Stepwise mutation of an antibody Fv against a surfactin synthetase carrier domain

The target was the carrier domain of surfactin synthase subunit 2 from Bacillus subtilis, with the sequence: APETALEESLCRIWQKTLGIEAIGIDDNFFDLGGHSLKGMMLIANIQAELEKSVPLKALFEQPTVRQLAAYMEASA

The starting Fv, its heavy (HC) and light (LC) chains each numbered sequentially, was: VH: EVQLVQSGAEVKKPGESLKISCQAFGYTYDNYVVEWIRQMPGQGLEWIGLILFNNSLPNYNENFKGQATLSADKSSSTAYLQWSSLKASDTAMYFCARTEVEDDDDEYFDYWGQGTMVTVSS VL: DVVMTQTPLSLPVTPGEPASISCTSGQSLTYKYSNALLHWYLQKPGQSPKLLIYKISNRASGVPDRFSGSGSGTDFTLKISRVEAEDVGVYFCSQLLLLPRTFGQGTKLEIK

Computed backbone of the complex, before any changes:
Amino acid sequence: APETALEESLCRIWQKTLGIEAIGIDDNFFDLGGHSLKGMMLIANIQAELEKSVPLKALFEQPTVRQLAAYMEASA
Amino acid sequence: EVQLVQSGAEVKKPGESLKISCQAFGYTYDNYVVEWIRQMPGQGLEWIGLILFNNSLPNYNENFKGQATLSADKSSSTAYLQWSSLKASDTAMYFCARTEVEDDDDEYFDYWGQGTMVTVSS
Amino acid sequence: DVVMTQTPLSLPVTPGEPASISCTSGQSLTYKYSNALLHWYLQKPGQSPKLLIYKISNRASGVPDRFSGSGSGTDFTLKISRVEAEDVGVYFCSQLLLLPRTFGQGTKLEIK
Repeated sequence: APETALEESLCRIWQKTLGIEAIGIDDNFFDLGGHSLKGMMLIANIQAELEKSVPLKALFEQPTVRQLAAYMEASA
Repeated sequence: EVQLVQSGAEVKKPGESLKISCQAFGYTYDNYVVEWIRQMPGQGLEWIGLILFNNSLPNYNENFKGQATLSADKSSSTAYLQWSSLKASDTAMYFCARTEVEDDDDEYFDYWGQGTMVTVSS
Repeated sequence: DVVMTQTPLSLPVTPGEPASISCTSGQSLTYKYSNALLHWYLQKPGQSPKLLIYKISNRASGVPDRFSGSGSGTDFTLKISRVEAEDVGVYFCSQLLLLPRTFGQGTKLEIK
């Protein structure tokens, strides 16, 4: 379950991008059917909805909502 | 029938620029991307980059950042590869290919253009 | 970048005999809920590459059943049960799981 507002937002964006209804904050993007092109779409959706710029490499290295949220907070 | 048709062969001198087109026929572009691959004579395949048609968002192989520029024109269903300041070592066959974005089981190059031979010589 | 290593790089084969090509990735391409995006392409002389096998083991449309793919994790194999003259060309494995896309060096299959 999401523990922060950022994690809640990322969960929704993950769900929208992957077309899935259920996601845990420790689920791996690539285990959920993600791939490189959907990863690019996810980063674009984060920029559009949260006005935050996230490099695609960050998703490859931090592929869960919890991990990416922590990355984004550290980079702010 | 799905087709990717590339512009014709080019002969260039070092320092000149290049613009290759890849026009798509026979499908709607909402869910597809164009990816670019080159092949130097007698050698293997090198991925250059890709561009999402929907929002013109590119991604580049780090080896070609600063040299390659990818763009797309949705109205003509055409993707472009531009290459600045060509070197003799850029002599290669340049291919476009497509992948599907929306089907997570279909990320593979299902259709390839015929290739554009680019020769760079003094 | 995920390094893709093919062996052998040159594969002379007598018609009618089997052939096998190995492709090894620098990291696992197998995920819990995803198909491995490991693919094989054949480039016949003078042609563009064409899809041969997708997602490890699925034959593309029009590909004869003498071609088969297998593997998991980091180790993948393309097999041709009986090589025919039309099979001449360069075989490439590739991964499309991550960016940049990467290819093996290619295996040139020739009739000896």

All structures were predicted by computation, and every effect was judged from the modelled interface rather than measured.

The first step changed HC aspartate 104 to asparagine, LC leucine 37 to methionine and LC leucine 96 to aspartate. With these mutations present, the binder's hold was predicted to tighten, and the variant became the current lead. Both leucines had only grazed the target, whereas LC Met37 packed against target His35 and LC Asp96 hydrogen-bonded through its backbone to target Ser36. Position 104 lost its faint contacts. Elsewhere, HC Asn31 and HC Leu52 reached target Met41 and HC Asn55 reached target Ala44, while HC Glu107 let go of target His35 and Ser36. The gain could not be assigned to any one mutation.

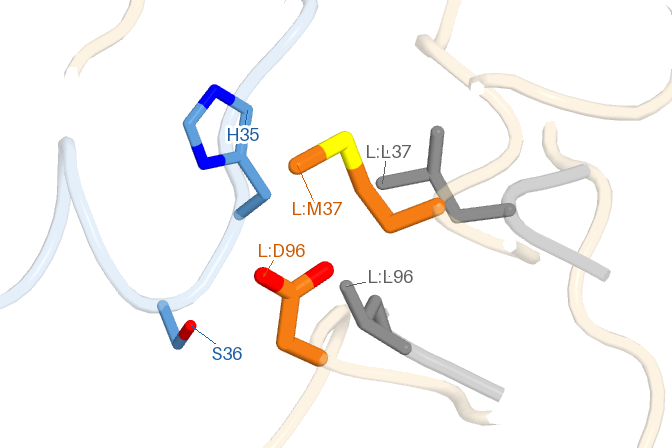
LC leucine 96 to aspartate and LC leucine 37 to methionine beside target His35 and Ser36, with old side chains gray, new ones orange and target residues blue. Each close-up shows one of several predicted models, with close polar atoms joined by dashes; the description keeps to bonds found in a majority of the models.

The second step changed HC glutamate 102 to proline. The modelled interaction benefited, and the mutation joined the current lead. The glutamate had brushed target Lys38, the proline made no lasting contact, and HC Asp105 lost a hydrogen bond to target His35. Contacts therefore did not explain the gain, although proline may have steadied CDR-H3 by restricting its backbone.

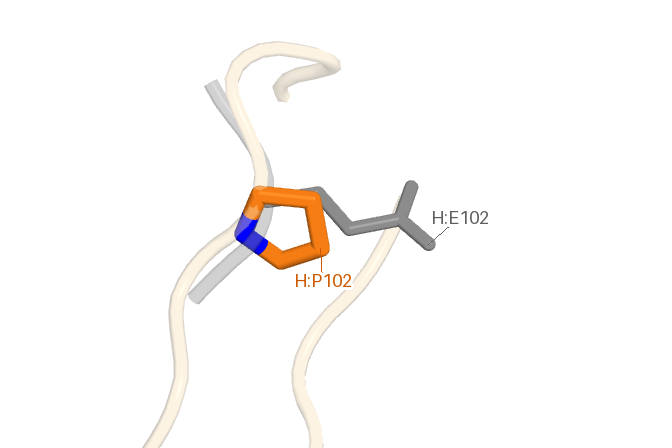
HC glutamate 102 to proline, with no target residue near enough to be drawn.

After HC leucine 57 to tyrosine, LC tyrosine 31 to threonine and LC leucine 98 to isoleucine in the third step, predicted binding was far looser, and the current lead stood. HC Tyr57 kept target Met40 and Ile43 and hydrogen-bonded to the backbone of target Val54, but gave up Ala44. The small LC Thr31 scarcely reached target Phe30 and Asp31, which the tyrosine had covered. LC Ile98 retained target Phe60 but lost Phe30, as did the neighbouring LC Leu97. Uncovering this aromatic ring from three sides plausibly outweighed the new hydrogen bond.

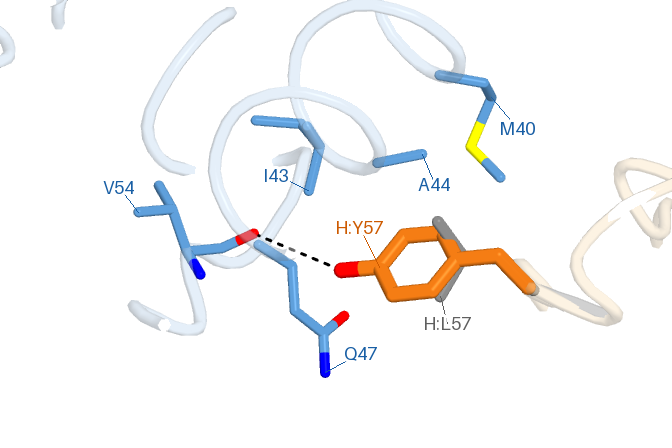
HC leucine 57 to tyrosine, with target Met40, Ile43, Ala44, Gln47 and Val54.

The fourth step, HC leucine 50 to serine, was computed to be unfavorable for binding and was discarded. Leucine had rested against target Met40, which the short, polar serine hardly reached. HC Leu57 and HC Asn59 also lost that methionine, although HC Val33 moved onto it. The leucine thus appeared to support a larger cluster around this nonpolar side chain.

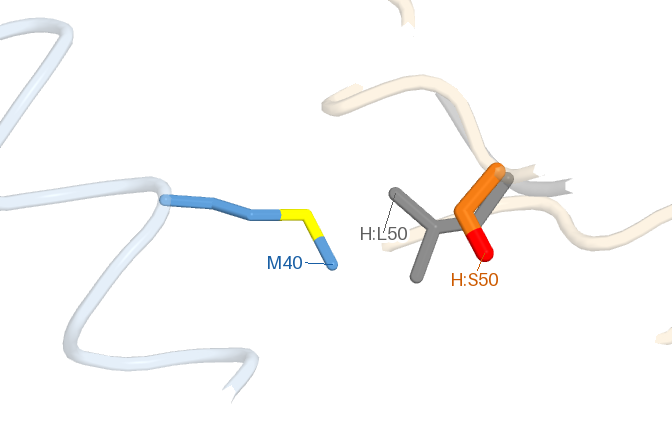
HC leucine 50 to serine, with target Met40.

In the fifth step, HC asparagine 31 to lysine and LC leucine 97 to serine had a strongly negative effect on predicted binding, and neither was kept. The lysine lost the asparagine's contact with target Met41. The serine preserved a main-chain hydrogen bond with target Ser36, but not the leucine's packing on target Phe30 and His35. HC Asn55 and LC Tyr31 also lost contacts. Shedding so much packing probably caused the decline, though each mutation's share was unknown.

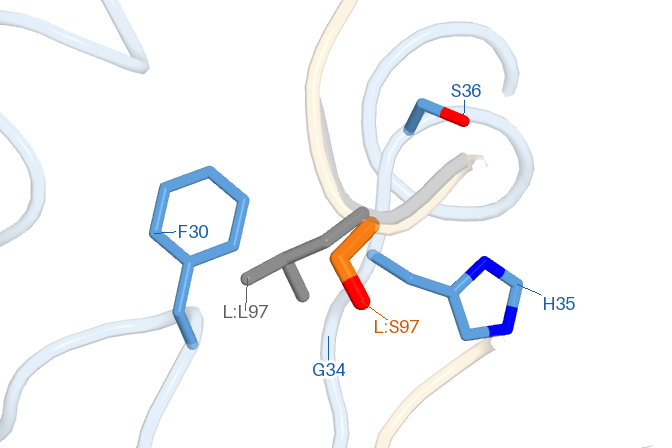
LC leucine 97 to serine, with target Phe30, Gly34, His35 and Ser36.

The sixth step changed HC asparagine 31 to valine and LC asparagine 35 to glutamine. The binder's hold was expected to loosen, so the current lead was retained. Valine met target Met41 just as asparagine had, and neither amide at LC position 35 engaged the target consistently in these models. The contacts left the loss unexplained.

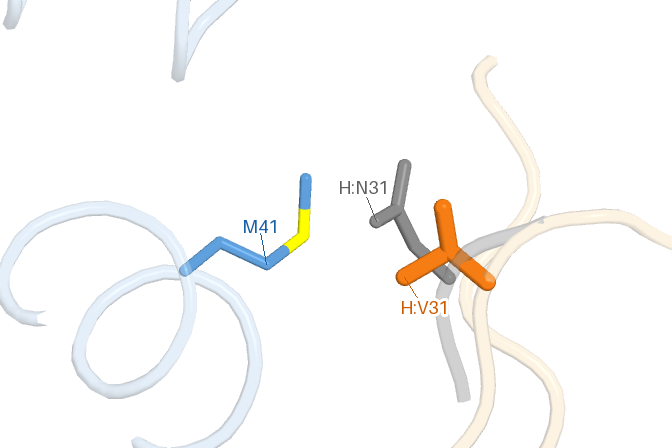
HC asparagine 31 to valine, with target Met41.

The seventh step changed HC valine 101 to isoleucine and LC tyrosine 33 to arginine. The predicted interaction benefited, and both passed into the current lead. Valine had touched target His35 and Leu37, whereas isoleucine, one carbon larger, lay against Leu37, Lys38 and Met41 along the target helix. The arginine gave up the tyrosine's packing on target Asp31 and Leu32, and LC Leu99 lost target Phe60. Broader hydrophobic coverage of the helix was a plausible source of the gain, but the isoleucine was not tested alone.

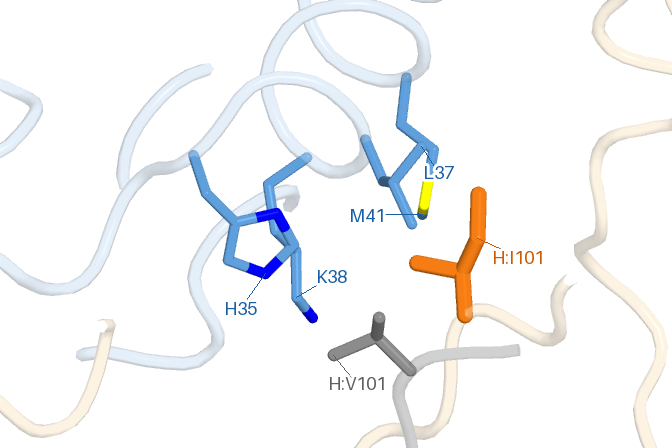
HC valine 101 to isoleucine, with target His35, Leu37, Lys38 and Met41.

After HC valine 34 to isoleucine, HC aspartate 103 to valine and LC serine 34 to asparagine in the eighth step, the binder was predicted to bind much more loosely, and all three were dropped. Position 34 of neither chain had a stable target contact before or after, and HC position 103 merely skimmed target Lys38 in both forms. Nothing in the contacts accounted for so large a fall.

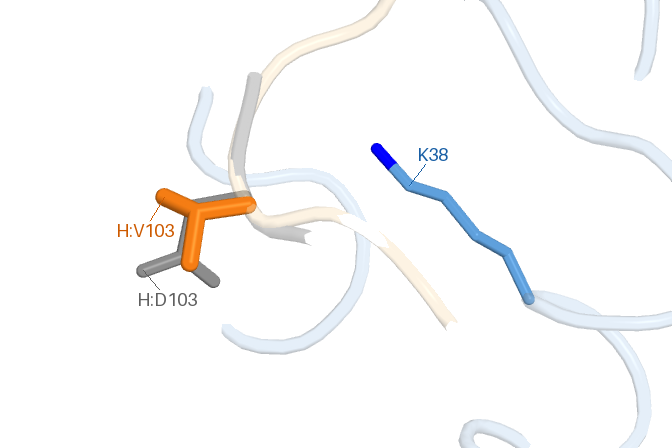
HC aspartate 103 to valine, with target Lys38.

The ninth step applied only HC aspartate 103 to valine and LC serine 34 to asparagine. The computed effect was unfavorable, and the current lead was unchanged. Contacts at both positions stayed as they were, while LC Arg33 gained packing on target Asp31. Because this loss was milder than the previous one, HC Ile34 had probably done harm of its own, perhaps by crowding the interior of the domain beneath CDR-H1.

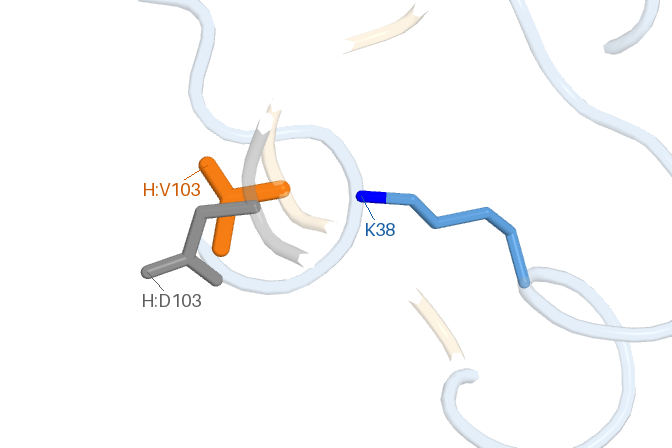
HC aspartate 103 to valine, shown beside target Lys38.

In the tenth step, the predicted effect of HC asparagine 55 to histidine was roughly neutral, and it was not adopted. Both side chains packed on target Ala44, suggesting room for either. LC Asn35, which in the current lead touched target Gly33 and hydrogen-bonded to the backbone of target Phe30 and Gly34, lost those contacts. Possibly in compensation, LC Arg33 formed a main-chain hydrogen bond with target Asp31 and LC Leu99 regained target Phe60.

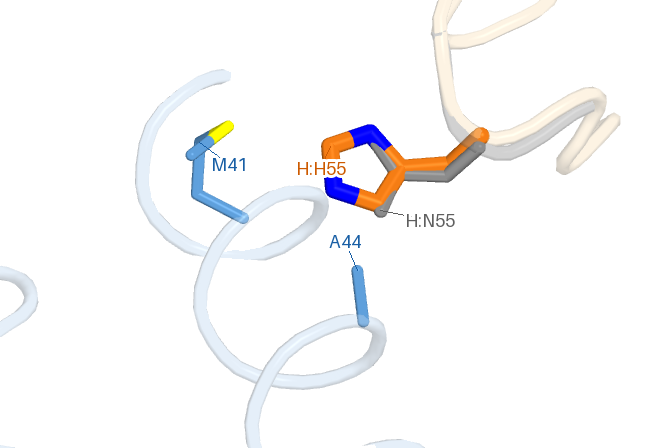
HC asparagine 55 to histidine, with target Met41 and Ala44.

The eleventh step changed HC proline 58 to threonine. The modelled hold loosened sharply, and the proline was kept. Either residue made only glancing contact with target Met40, but HC Leu52 came away from target Met40 and Met41, and HC Asn31 from Met41. New contacts by LC Arg33 and LC Leu99 did not make up for this. The rigid proline probably held CDR-H2 in a shape that presented its neighbours to the helix.

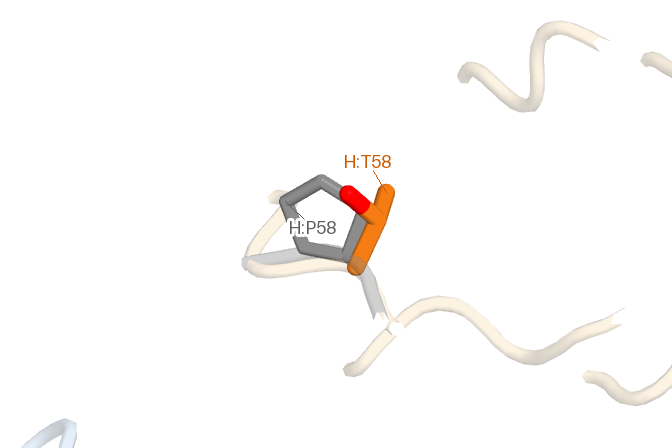
HC proline 58 to threonine, with no target residue close enough to appear.

The twelfth step changed HC leucine 50 to proline. The predicted interaction suffered severely, and the mutation was rejected. Where leucine had packed on target Met40, the variant yielded no reliable model of the complex, so its contacts could not be read. Like serine, proline lacks leucine's reach, and it may also have distorted the strand leading into CDR-H2.

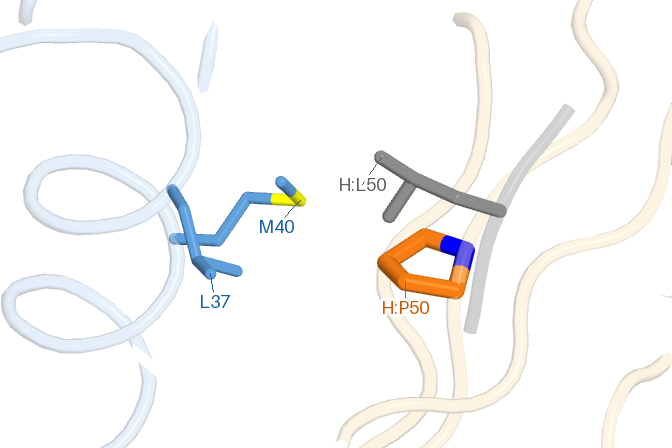
HC leucine 50 to proline, with target Leu37 and Met40.

After LC serine 34 to asparagine alone in the thirteenth step, the binder was expected to bind about as before, and the current lead stood. Neither residue held a steady target contact, although LC Leu99 picked up target Met40. This pointed to HC Val103 as the likely liability in the ninth step, perhaps because it removed a negative charge near target Lys38.

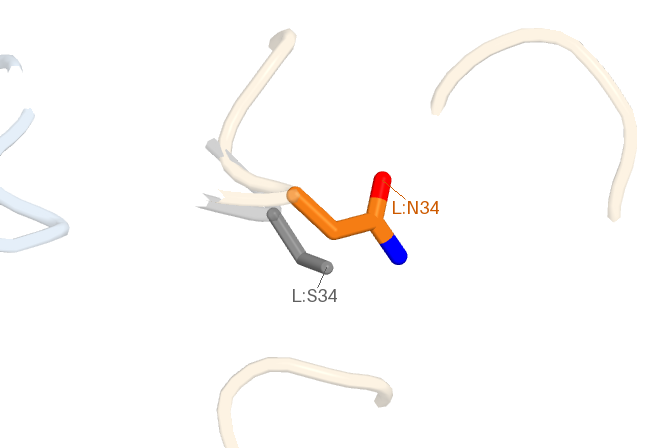
LC serine 34 to asparagine, with no target residue within drawing range.

The fourteenth step, HC aspartate 103 to glycine with LC asparagine 35 to lysine, was predicted to be unfavorable and was set aside. The glycine gained a hydrogen bond from its backbone to target Lys38 but, like valine, removed the acid. The lysine lost the asparagine's packing on target Gly33 and both hydrogen bonds to the target backbone, which a compact amide is well suited to make. Either mutation could have been responsible.

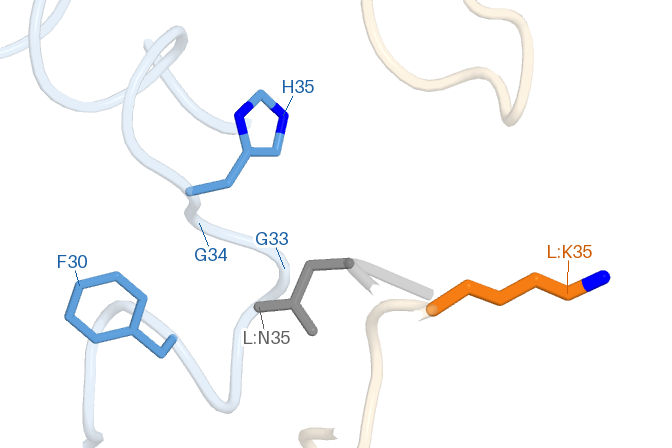
LC asparagine 35 to lysine, with target Phe30, Gly33, Gly34 and His35.

In the fifteenth step, the computed effect of HC tyrosine 108 to arginine was essentially neutral, and it was not carried forward. Neither side chain engaged the target persistently, which probably explained the tolerance, and the only new contact joined LC Arg33 to target Asp31.

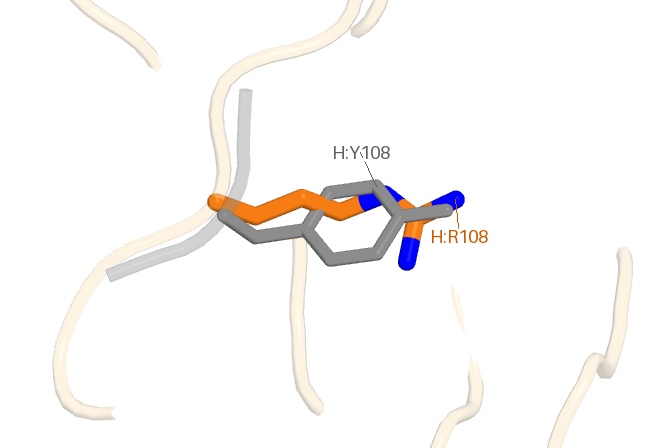
HC tyrosine 108 to arginine, with no target residue near enough to be shown.

The best design overall was thus the lead from the seventh step, carrying HC Ile101, Pro102 and Asn104 and LC Arg33, Met37 and Asp96. It had a confidently modelled interface and was predicted to bind far better than the starting Fv. Its sequence was: VH: EVQLVQSGAEVKKPGESLKISCQAFGYTYDNYVVEWIRQMPGQGLEWIGLILFNNSLPNYNENFKGQATLSADKSSSTAYLQWSSLKASDTAMYFCARTEIPDNDDEYFDYWGQGTMVTVSS VL: DVVMTQTPLSLPVTPGEPASISCTSGQSLTYKRSNAMLHWYLQKPGQSPKLLIYKISNRASGVPDRFSGSGSGTDFTLKISRVEAEDVGVYFCSQDLLLPRTFGQGTKLEIK

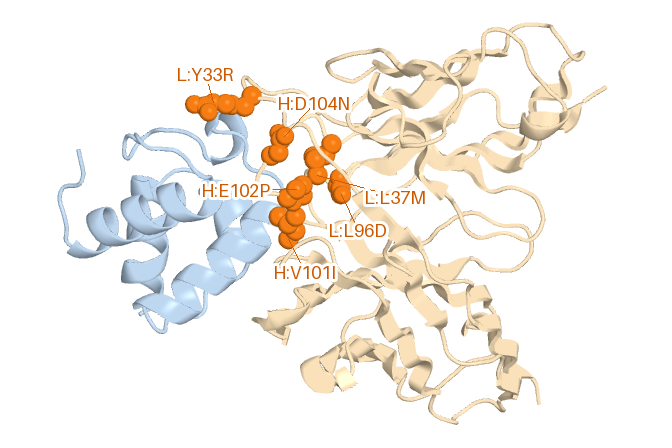
The final complex, with the target pale blue, the binder pale orange and side chains that differ from the start as orange spheres.

Taken together, the predictions favored nonpolar coverage of two patches on the target. Along the helix bearing Leu37, Met40, Met41 and Ala44, they favored aliphatic side chains, namely HC Leu50, Leu52, Leu57 and Ile101, with prolines at HC positions 58 and 102 probably shaping the loops. Around target Phe30, His35 and Phe60, they favored the bulky LC Tyr31, Leu97 and Leu98, with LC Met37 alongside. Polar recognition came from the CDR-L3 backbone at target Ser36 and from the amide of LC Asn35, and an acid at HC position 103, near target Lys38, appeared worth keeping. HC positions 55 and 108 and LC position 34 each tolerated the one substitution tried. The changes to avoid, on these predictions, were shortening HC Leu50, replacing HC Pro58, enlarging HC Val34 and thinning the packing around target Phe30.